Shaping a helical minibinder against an HPt domain

The binder covered a mostly helical surface of an HPt domain-containing protein from Capillimicrobium parvum, where hydrophobic side chains lay among charged ones. It was a 69-residue minibinder whose two helices and connecting loop faced this surface.

Target sequence: MEHVSDDVPADVRDVLRRVWESRRDNVLARVDVIDATIAAARVGALDDEQRAAGVREAHMLSGSAGTFGFGAATAMARELEHAFDVPGGPPSAALDHLGDVAGALRRELEGEPAGGAEGWG

Starting binder: QRRRRRRSRRRRAESIRRFLRRIKRSIRYFFRIIFRLGDDKDFAREIWRRFRRSLYARLLRFLRRLANQ

In silico complex, binder last:
């Protein structure tokens, strides 16, 4: 899979960087809603309103992640969206996996901001 | 003298063509982004606002370079 950043014009890349810096916390707040949706499902308290909010937030996140070239985050957000978008929410057996997916999604979106390898620890 | 004028005009025309190609590429990529964002209107508006300002600044800088030739 090709890197989006390799083909991105410099002025567009600068715009995307500034928008990401400005809205990063809003994007991560969408993951918070997803975490809350999973948590409610774990204790049998997921109502339809909260389930629908989880669907909406995962849907929005997949578009945002795709815009900034987070391919794995896009796929993870789509998986979460589809899992929430069933009557009654995800089955109990899926919840550990969905928690792992949400954690991985958050880690990718928190990415390494420095270009050097030293930020990997 | 006539040769110098022809070479200067050709260099300027080439400069304009390169600038327009770069701008066209940036605009094409921008529309790809906006199309992908779809329903996230707040994100799309912020990107559009910043991109528009960037294009205007690039145009002004280019016109200044052209005027100084």
């Amino acid at each position: 899979m090709e890197h989006v950043s390799d083909d991105v014009p410099a002025d567009v890349r600068d715009v995307l960087r500034r928008v990401w810096e400005s809205r990063r916390d809003n994007v991560l707040a969408r993951v918070d809603v997803i975490d809350a949706t999973i948590a409610a499902a774990r204790v049998g308290a997921l109502d339809d309103e909260q389930r629908a909010a989880g669907v909406r937030e995962a849907h929005m996140l997949s578009g945002s992640a795709g815009t900034f070239g987070f391919g794995a985050a896009t796929a993870m957000a789509r998986e979460l969206e589809h899992a929430f978008d069933v009557p009654g929410g995800p089955p109990s057996a899926a919840l550990d996996h969905l928690g792992d997916v949400a954690g991985a999604l958050r880690r990718e979106l928190e990415g390494e901001p420095a270009g050097g390898a030293e930020g990997w620890g | 003298q006539r040769r110098r004028r022809r070479r200067s005009r050709r260099r300027r025309a080439e400069s304009i063509r390169r600038f327009l190609r770069r701008i066209k590429r940036s605009i094409r990529y921008f529309f790809r982004i906006i199309f992908r964002l779809g329903d996230d209107k707040d994100f799309a508006r912020e990107i559009w606002r910043r991109f528009r300002r960037s294009l205007y600044a690039r145009l002004l800088r280019f016109l200044r370079r052209l005027a100084n030739q």

On the target, V12, V15, L16 and V19 formed a nonpolar strip, with P9 and D11 at one end and R18 and R23 alongside. Beyond it lay R30 and the stretch from H59 to F68. All structures and outcomes here were computed, and no binding was measured. Each round made substitutions in the reference, the best binder so far.

In round 1, F43→E/E46→V/S54→D was predicted to give a poorer binder than the starting reference. On the second helix, F43 had rested against target V19, R23, V27 and F68. Glutamate kept only F68 and hydrogen-bonded to target S64. V46 lost its polar links to target S22 and R23, while D54 met target V15. Placing carboxylates against nonpolar surface may have been costly.

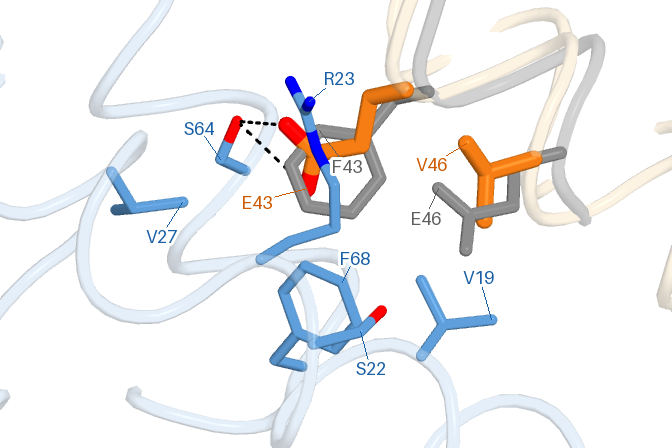
F43→E and E46→V near target V19, R23 and F68, with old side chains gray, new ones orange and target residues blue. Each close-up shows one of several predicted models, with close polar atoms joined by dashes; only those that persist from model to model count as bonds in the text.

In round 2, R36→L/D39→E/R58→E appeared to leave the binder far worse at binding, and the complex could not be modelled reliably. Binder R36, on the first helix, had hydrogen-bonded to the backbone of target G66, and loop residue D39 had grazed target M60. R58 had formed a salt bridge with target D11, so glutamate there could have turned attraction into repulsion.

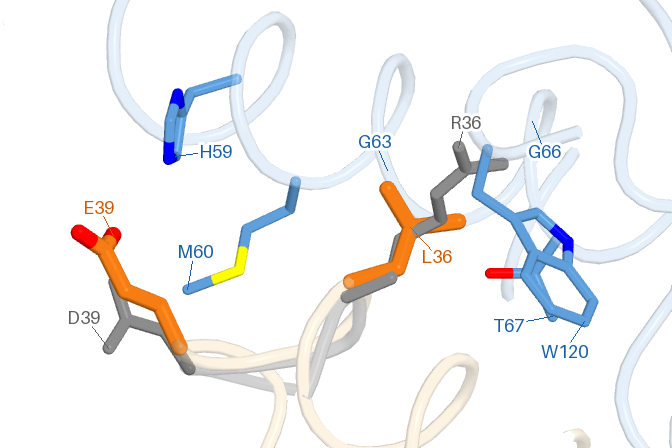
R36→L and D39→E near target H59, M60, G66 and T67.

With D42→E/I47→V in round 3, the binder was expected to bind about as before, and the reference stayed. Valine preserved the contact of position 47 with target V19. The longer E42 formed a salt bridge with target R23, but binder E46 lost its own, suggesting that one acid had simply replaced another.

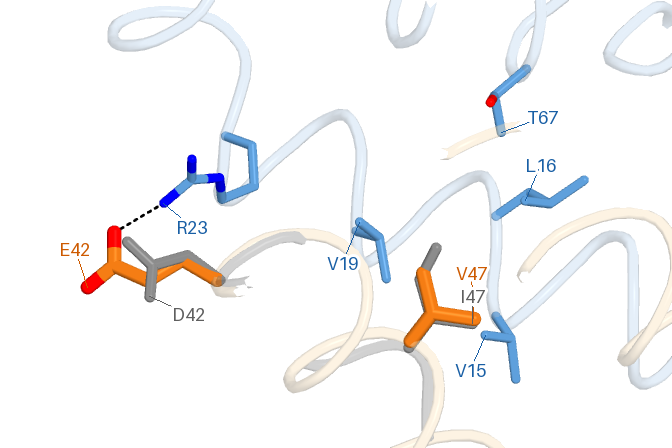
I47→V and D42→E near target V19 and R23.

The round 4 variant, I33→A/R36→T/L55→N, was predicted to associate far less readily, and had no dependable placement on the target. Binder I33 had lain against target L16, and R36 against target G66 and T67, whereas L55 had only brushed target D11. Alanine may have been too short to cover L16, although the three effects could not be separated.

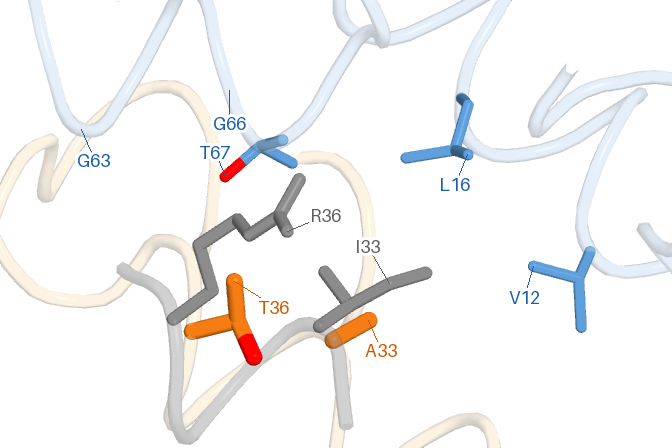
R36→T and I33→A, laid onto the earlier design's pose, near target L16, G66 and T67.

In round 5, I27→T/F43→M/R50→E seemed in the model to strongly favor complex formation, and this variant became the reference. Binder R50 had sat against target V15 and R18, placing like charges together. Glutamate instead formed a salt bridge with R18 and lay against target V15 and V19. The flexible M43 kept target R23 and F68 while releasing V19 and V27, and position 27 made no lasting contact in either form. Charge reversal was an appealing explanation, but was not tested alone.

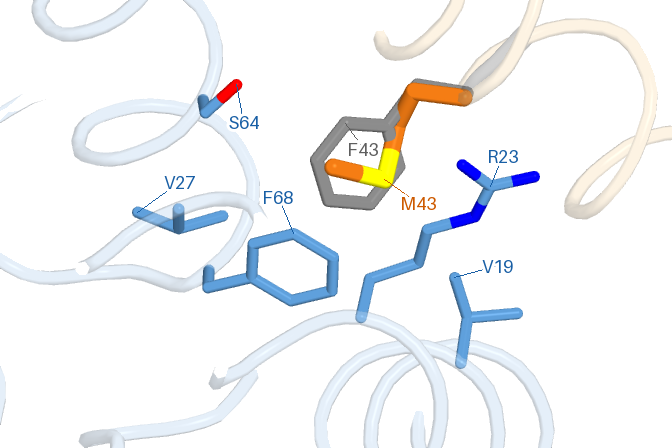
F43→M near target V19, R23, V27 and F68.

Against this new reference, S26→H/M43→D in round 6 was predicted to give a much poorer binder. On the first helix, H26 exchanged serine's hydrogen bond to target D11 for contact with target P9 and V12. D43 paired with target R23 and S64, while binder E46 lost its bonds to target S22 and R23. As in round 1, an acid beside target F68 may have paid more for shedding water than its polar contacts returned.

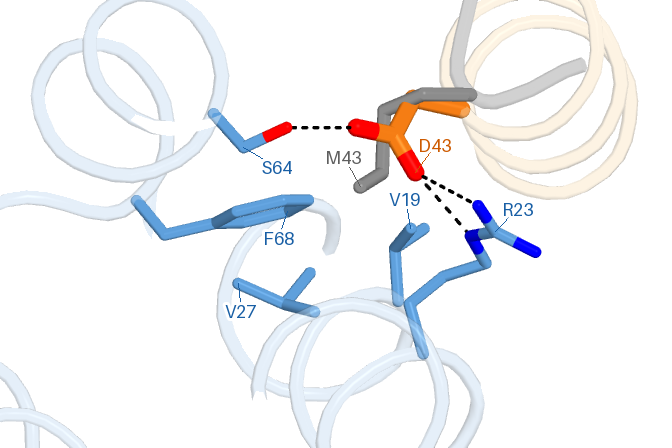
M43→D near target R23, S64 and F68.

In round 7, L37→S/D40→Y appeared in the model to make binding far worse. Position 37 touched the target only lightly before and after. In the loop, D40 had formed a salt bridge with target R30 and a hydrogen bond with target S64. Tyrosine lost both, reaching the backbone of target H59 and lying against M60 and G63. These contacts probably could not replace the charge pair.

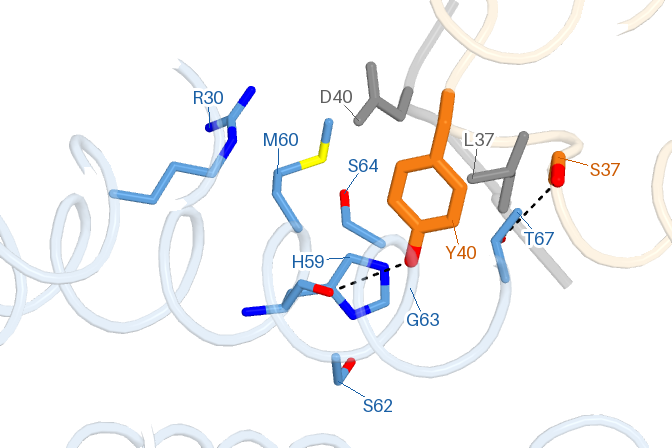
D40→Y and L37→S near target R30, H59, M60 and T67.

With S26→P/E46→D/E50→D in round 8, the binder was expected to bind less well. Both aspartates kept their salt bridges, but D46 lost the hydrogen bond to target S22 and D50 no longer reached target V19. P26 met target P9 in place of bonding to D11, and proline may also have strained the first helix.

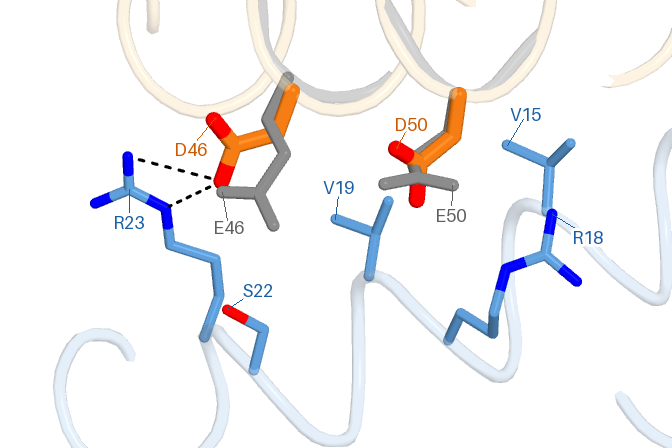
E46→D and E50→D near target R18, V19, S22 and R23.

The round 9 variant, L37→I/E46→P, was predicted to associate less readily than the reference. I37 sat more firmly against target T67. P46 still touched target V19 and R23, but gave up the hydrogen bond and salt bridge. Lacking a backbone amide hydrogen, proline could also have disturbed the second helix.

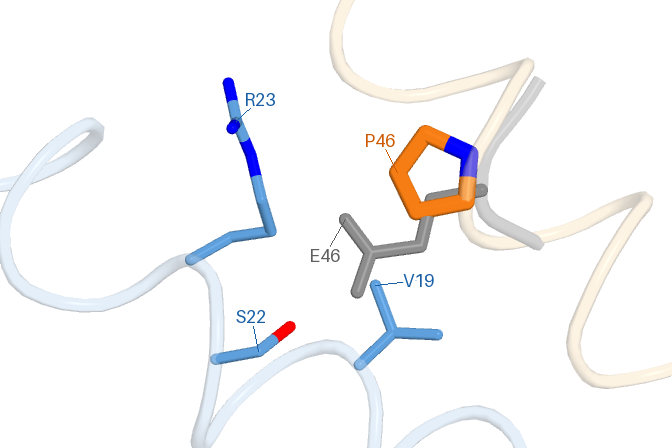
E46→P near target V19, S22 and R23.

In round 10, D40→L/D42→N/E46→L seemed to strongly disfavor the modelled complex. L40 lay against target M60 and G63 without pairing with R30, N42 made no stable contact, and L46 touched target R23 without a salt bridge. Removing these acids from a very arginine-rich binder probably made it a poor match for the target's own arginines.

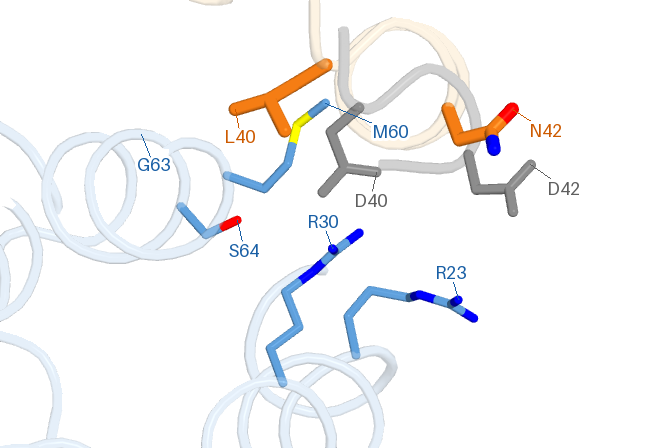
D40→L and D42→N near target R23, R30 and M60.

In round 11, Y29→A/L59→T was predicted to give a better binder, and it was carried forward as the reference. On the first helix, Y29 had covered target D7, V8, P9 and V12 and hydrogen-bonded to the D7 backbone. Alanine kept only P9, while binder F51 regained contact with target V12. Position 59 stayed off the interface. Removing the ring may have eased crowding, but the contacts alone did not explain the gain.

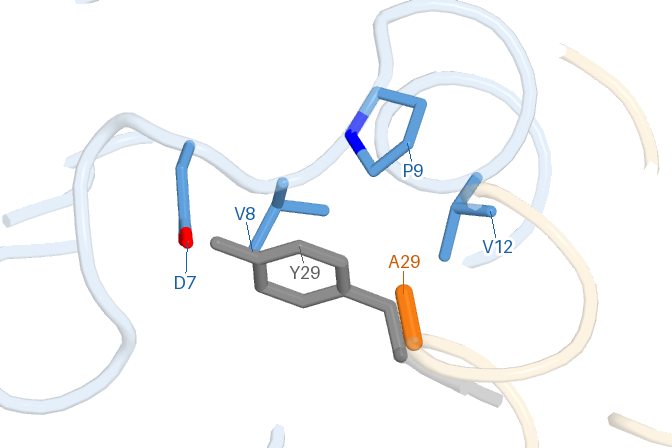
Y29→A near target D7, V8, P9 and V12.

In round 12, R25→I/D39→Y/R58→H appeared to leave the binder far worse at binding, with no trustworthy model of the complex. In the reference, R25 lay against target P9, D39 hydrogen-bonded to target H59 and touched M60, and R58 paired with target D11. As in round 2, positions 39 and 58 changed together, so either could have been responsible.

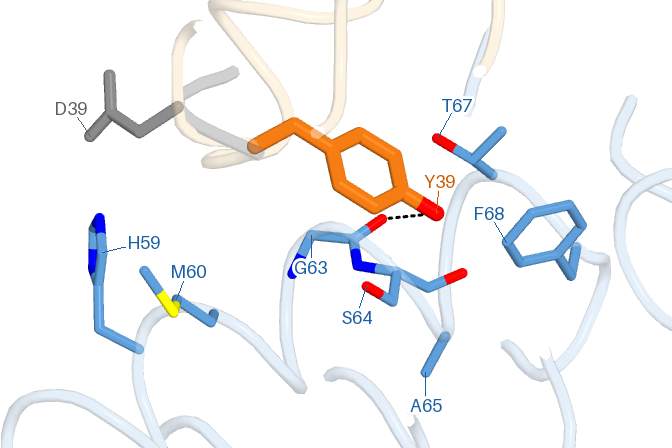
D39→Y near target H59 and M60.

With R18→D/D42→E in round 13, the binder was expected to bind much as the reference did, and the variant was not kept. Binder position 18 had no persistent contact with either charge, and this time E42 formed no bridge to target R23. Added negative charge apparently did little without a partner.

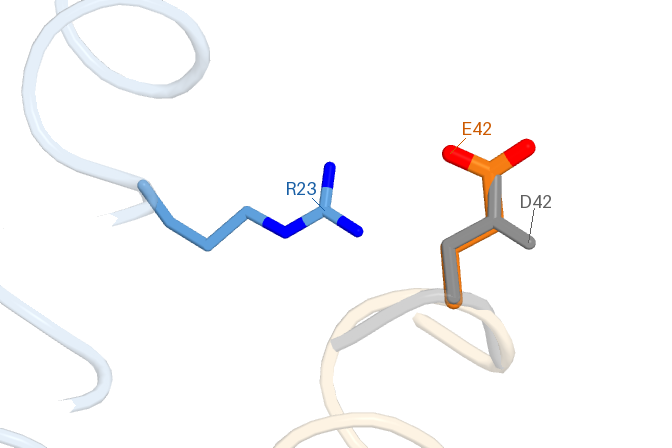
D42→E near target R23.

The round 14 variant, R36→T/R58→K, was predicted to associate about as readily as the reference, which was retained. R36 had by now only skimmed the target, and threonine settled against target G66. Lysine preserved the salt bridge to target D11, suggesting that either long, positive side chain could serve at position 58.

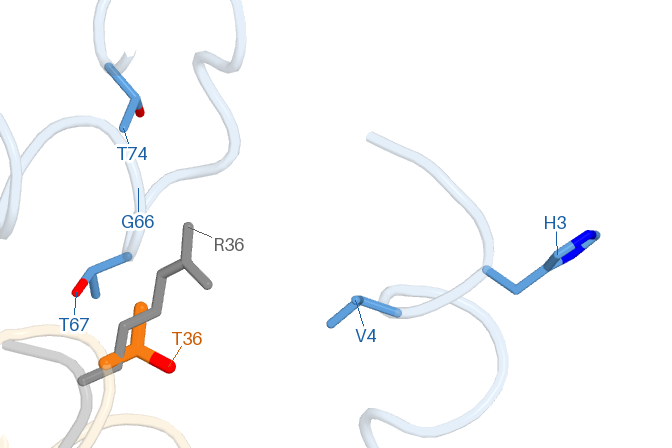
R36→T near target G66 and T67.

In round 15, R36→T/D40→N seemed in the model to disfavor complex formation. T36 made only glancing contacts. N40 still touched target M60 and hydrogen-bonded to target S64, but lost the salt bridge with target R30. Because R36→T had just been tolerated, and asparagine resembles aspartate in shape, the missing charge at position 40 was the likely cause.

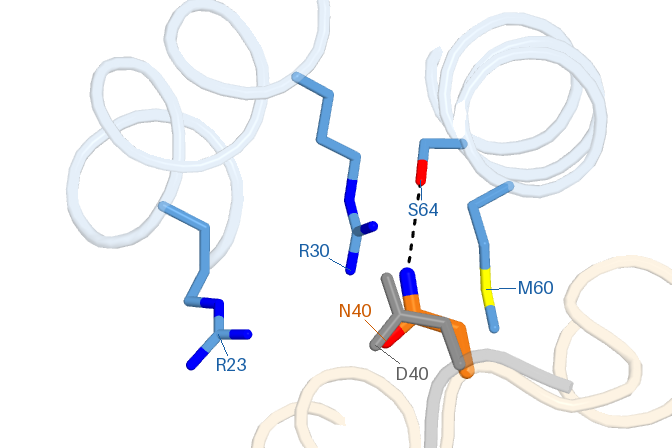
D40→N near target R23, R30, M60 and S64.

In round 16, S26→F/M43→F was predicted to give a much poorer binder. F43 spread across target V19, W20, R23, V27, S64 and F68, and F26 lay against target D11 and V12. However, the hydrogen bond from position 26 to D11 disappeared, as did the bridge from binder E46 to target R23. The larger rings touched more surface but may have displaced neighboring interactions.

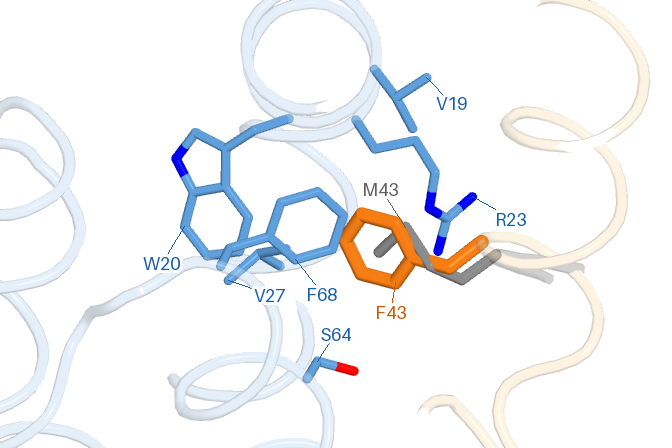
M43→F near target V19, W20, R23, V27 and F68.

In round 17, R32→N/I33→L/E46→A appeared in the model to leave binding no better or worse, and the reference stood. N32 lost a faint contact with target D7. L33 kept target L16 and added T67, with which the binder backbone now formed hydrogen bonds. A46 merely touched target R23. Either the polar contacts of E46 were dispensable or the gains near T67 offset their loss.

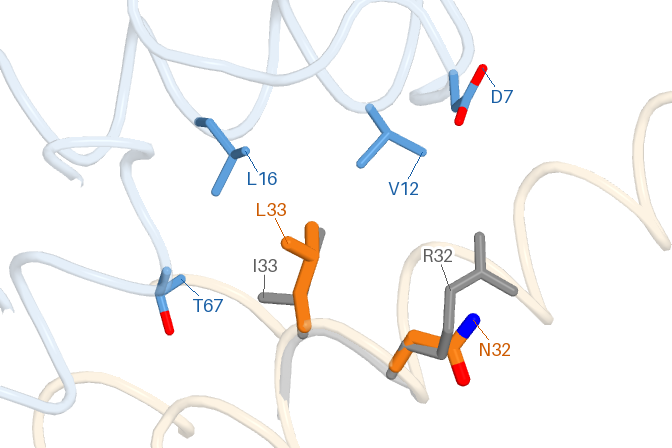
I33→L and R32→N near target D7, L16 and T67.

With D39→G/E46→D/E50→D in round 18, the binder was expected to bind less well, and the variant was set aside. Glycine lost the hydrogen bond to target H59 and may have loosened the loop. Both aspartates kept their salt bridges, but neither reached target V19. Together with round 8, this suggested that glutamate's length was useful, although other substitutions accompanied the pair both times.

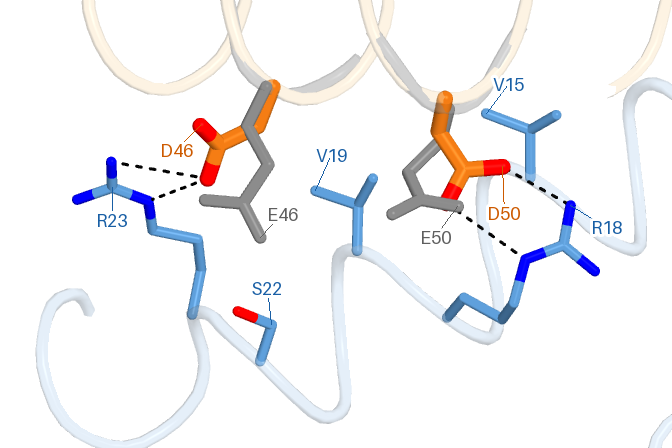
E46→D and E50→D near target R18, V19, S22 and R23.

The best design overall came from round 11 and carried I27→T/Y29→A/F43→M/R50→E/L59→T. It was predicted to bind far better than the starting binder, with a confidently modelled interface.

Final binder: QRRRRRRSRRRRAESIRRFLRRIKRSTRAFFRIIFRLGDDKDMAREIWREFRRSLYARTLRFLRRLANQ

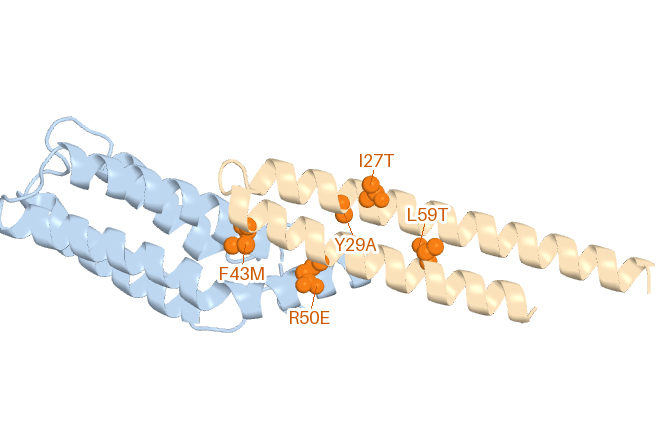
The whole final complex, with the target pale blue, the binder pale orange and side chains that differ from the start as orange spheres.

Taken together, the predictions favored charges placed opposite specific partners: binder D40 against target R30, E50 against target R18, and arginine or lysine at 58 against target D11. The evidence was clearest for D40. Binder E46 paired with target R23, though alanine was tolerated there in one combination. The favored designs also kept S26 bonded to target D11 and D39 to target H59.

Between these polar anchors, the predictions favored modest nonpolar side chains on the binder: alanine at 29 by target P9, isoleucine or leucine at 33 on target L16, methionine at 43 against target R23 and F68, and isoleucine or valine at 47 on target V19. Binder F51, never varied, covered target V12. Variants fared worse in the model when they carried an acid at 43, a ring at 26, proline in a helix, aspartates at both 46 and 50, a replacement for D39, or no charge at 40, although each of these came with other substitutions.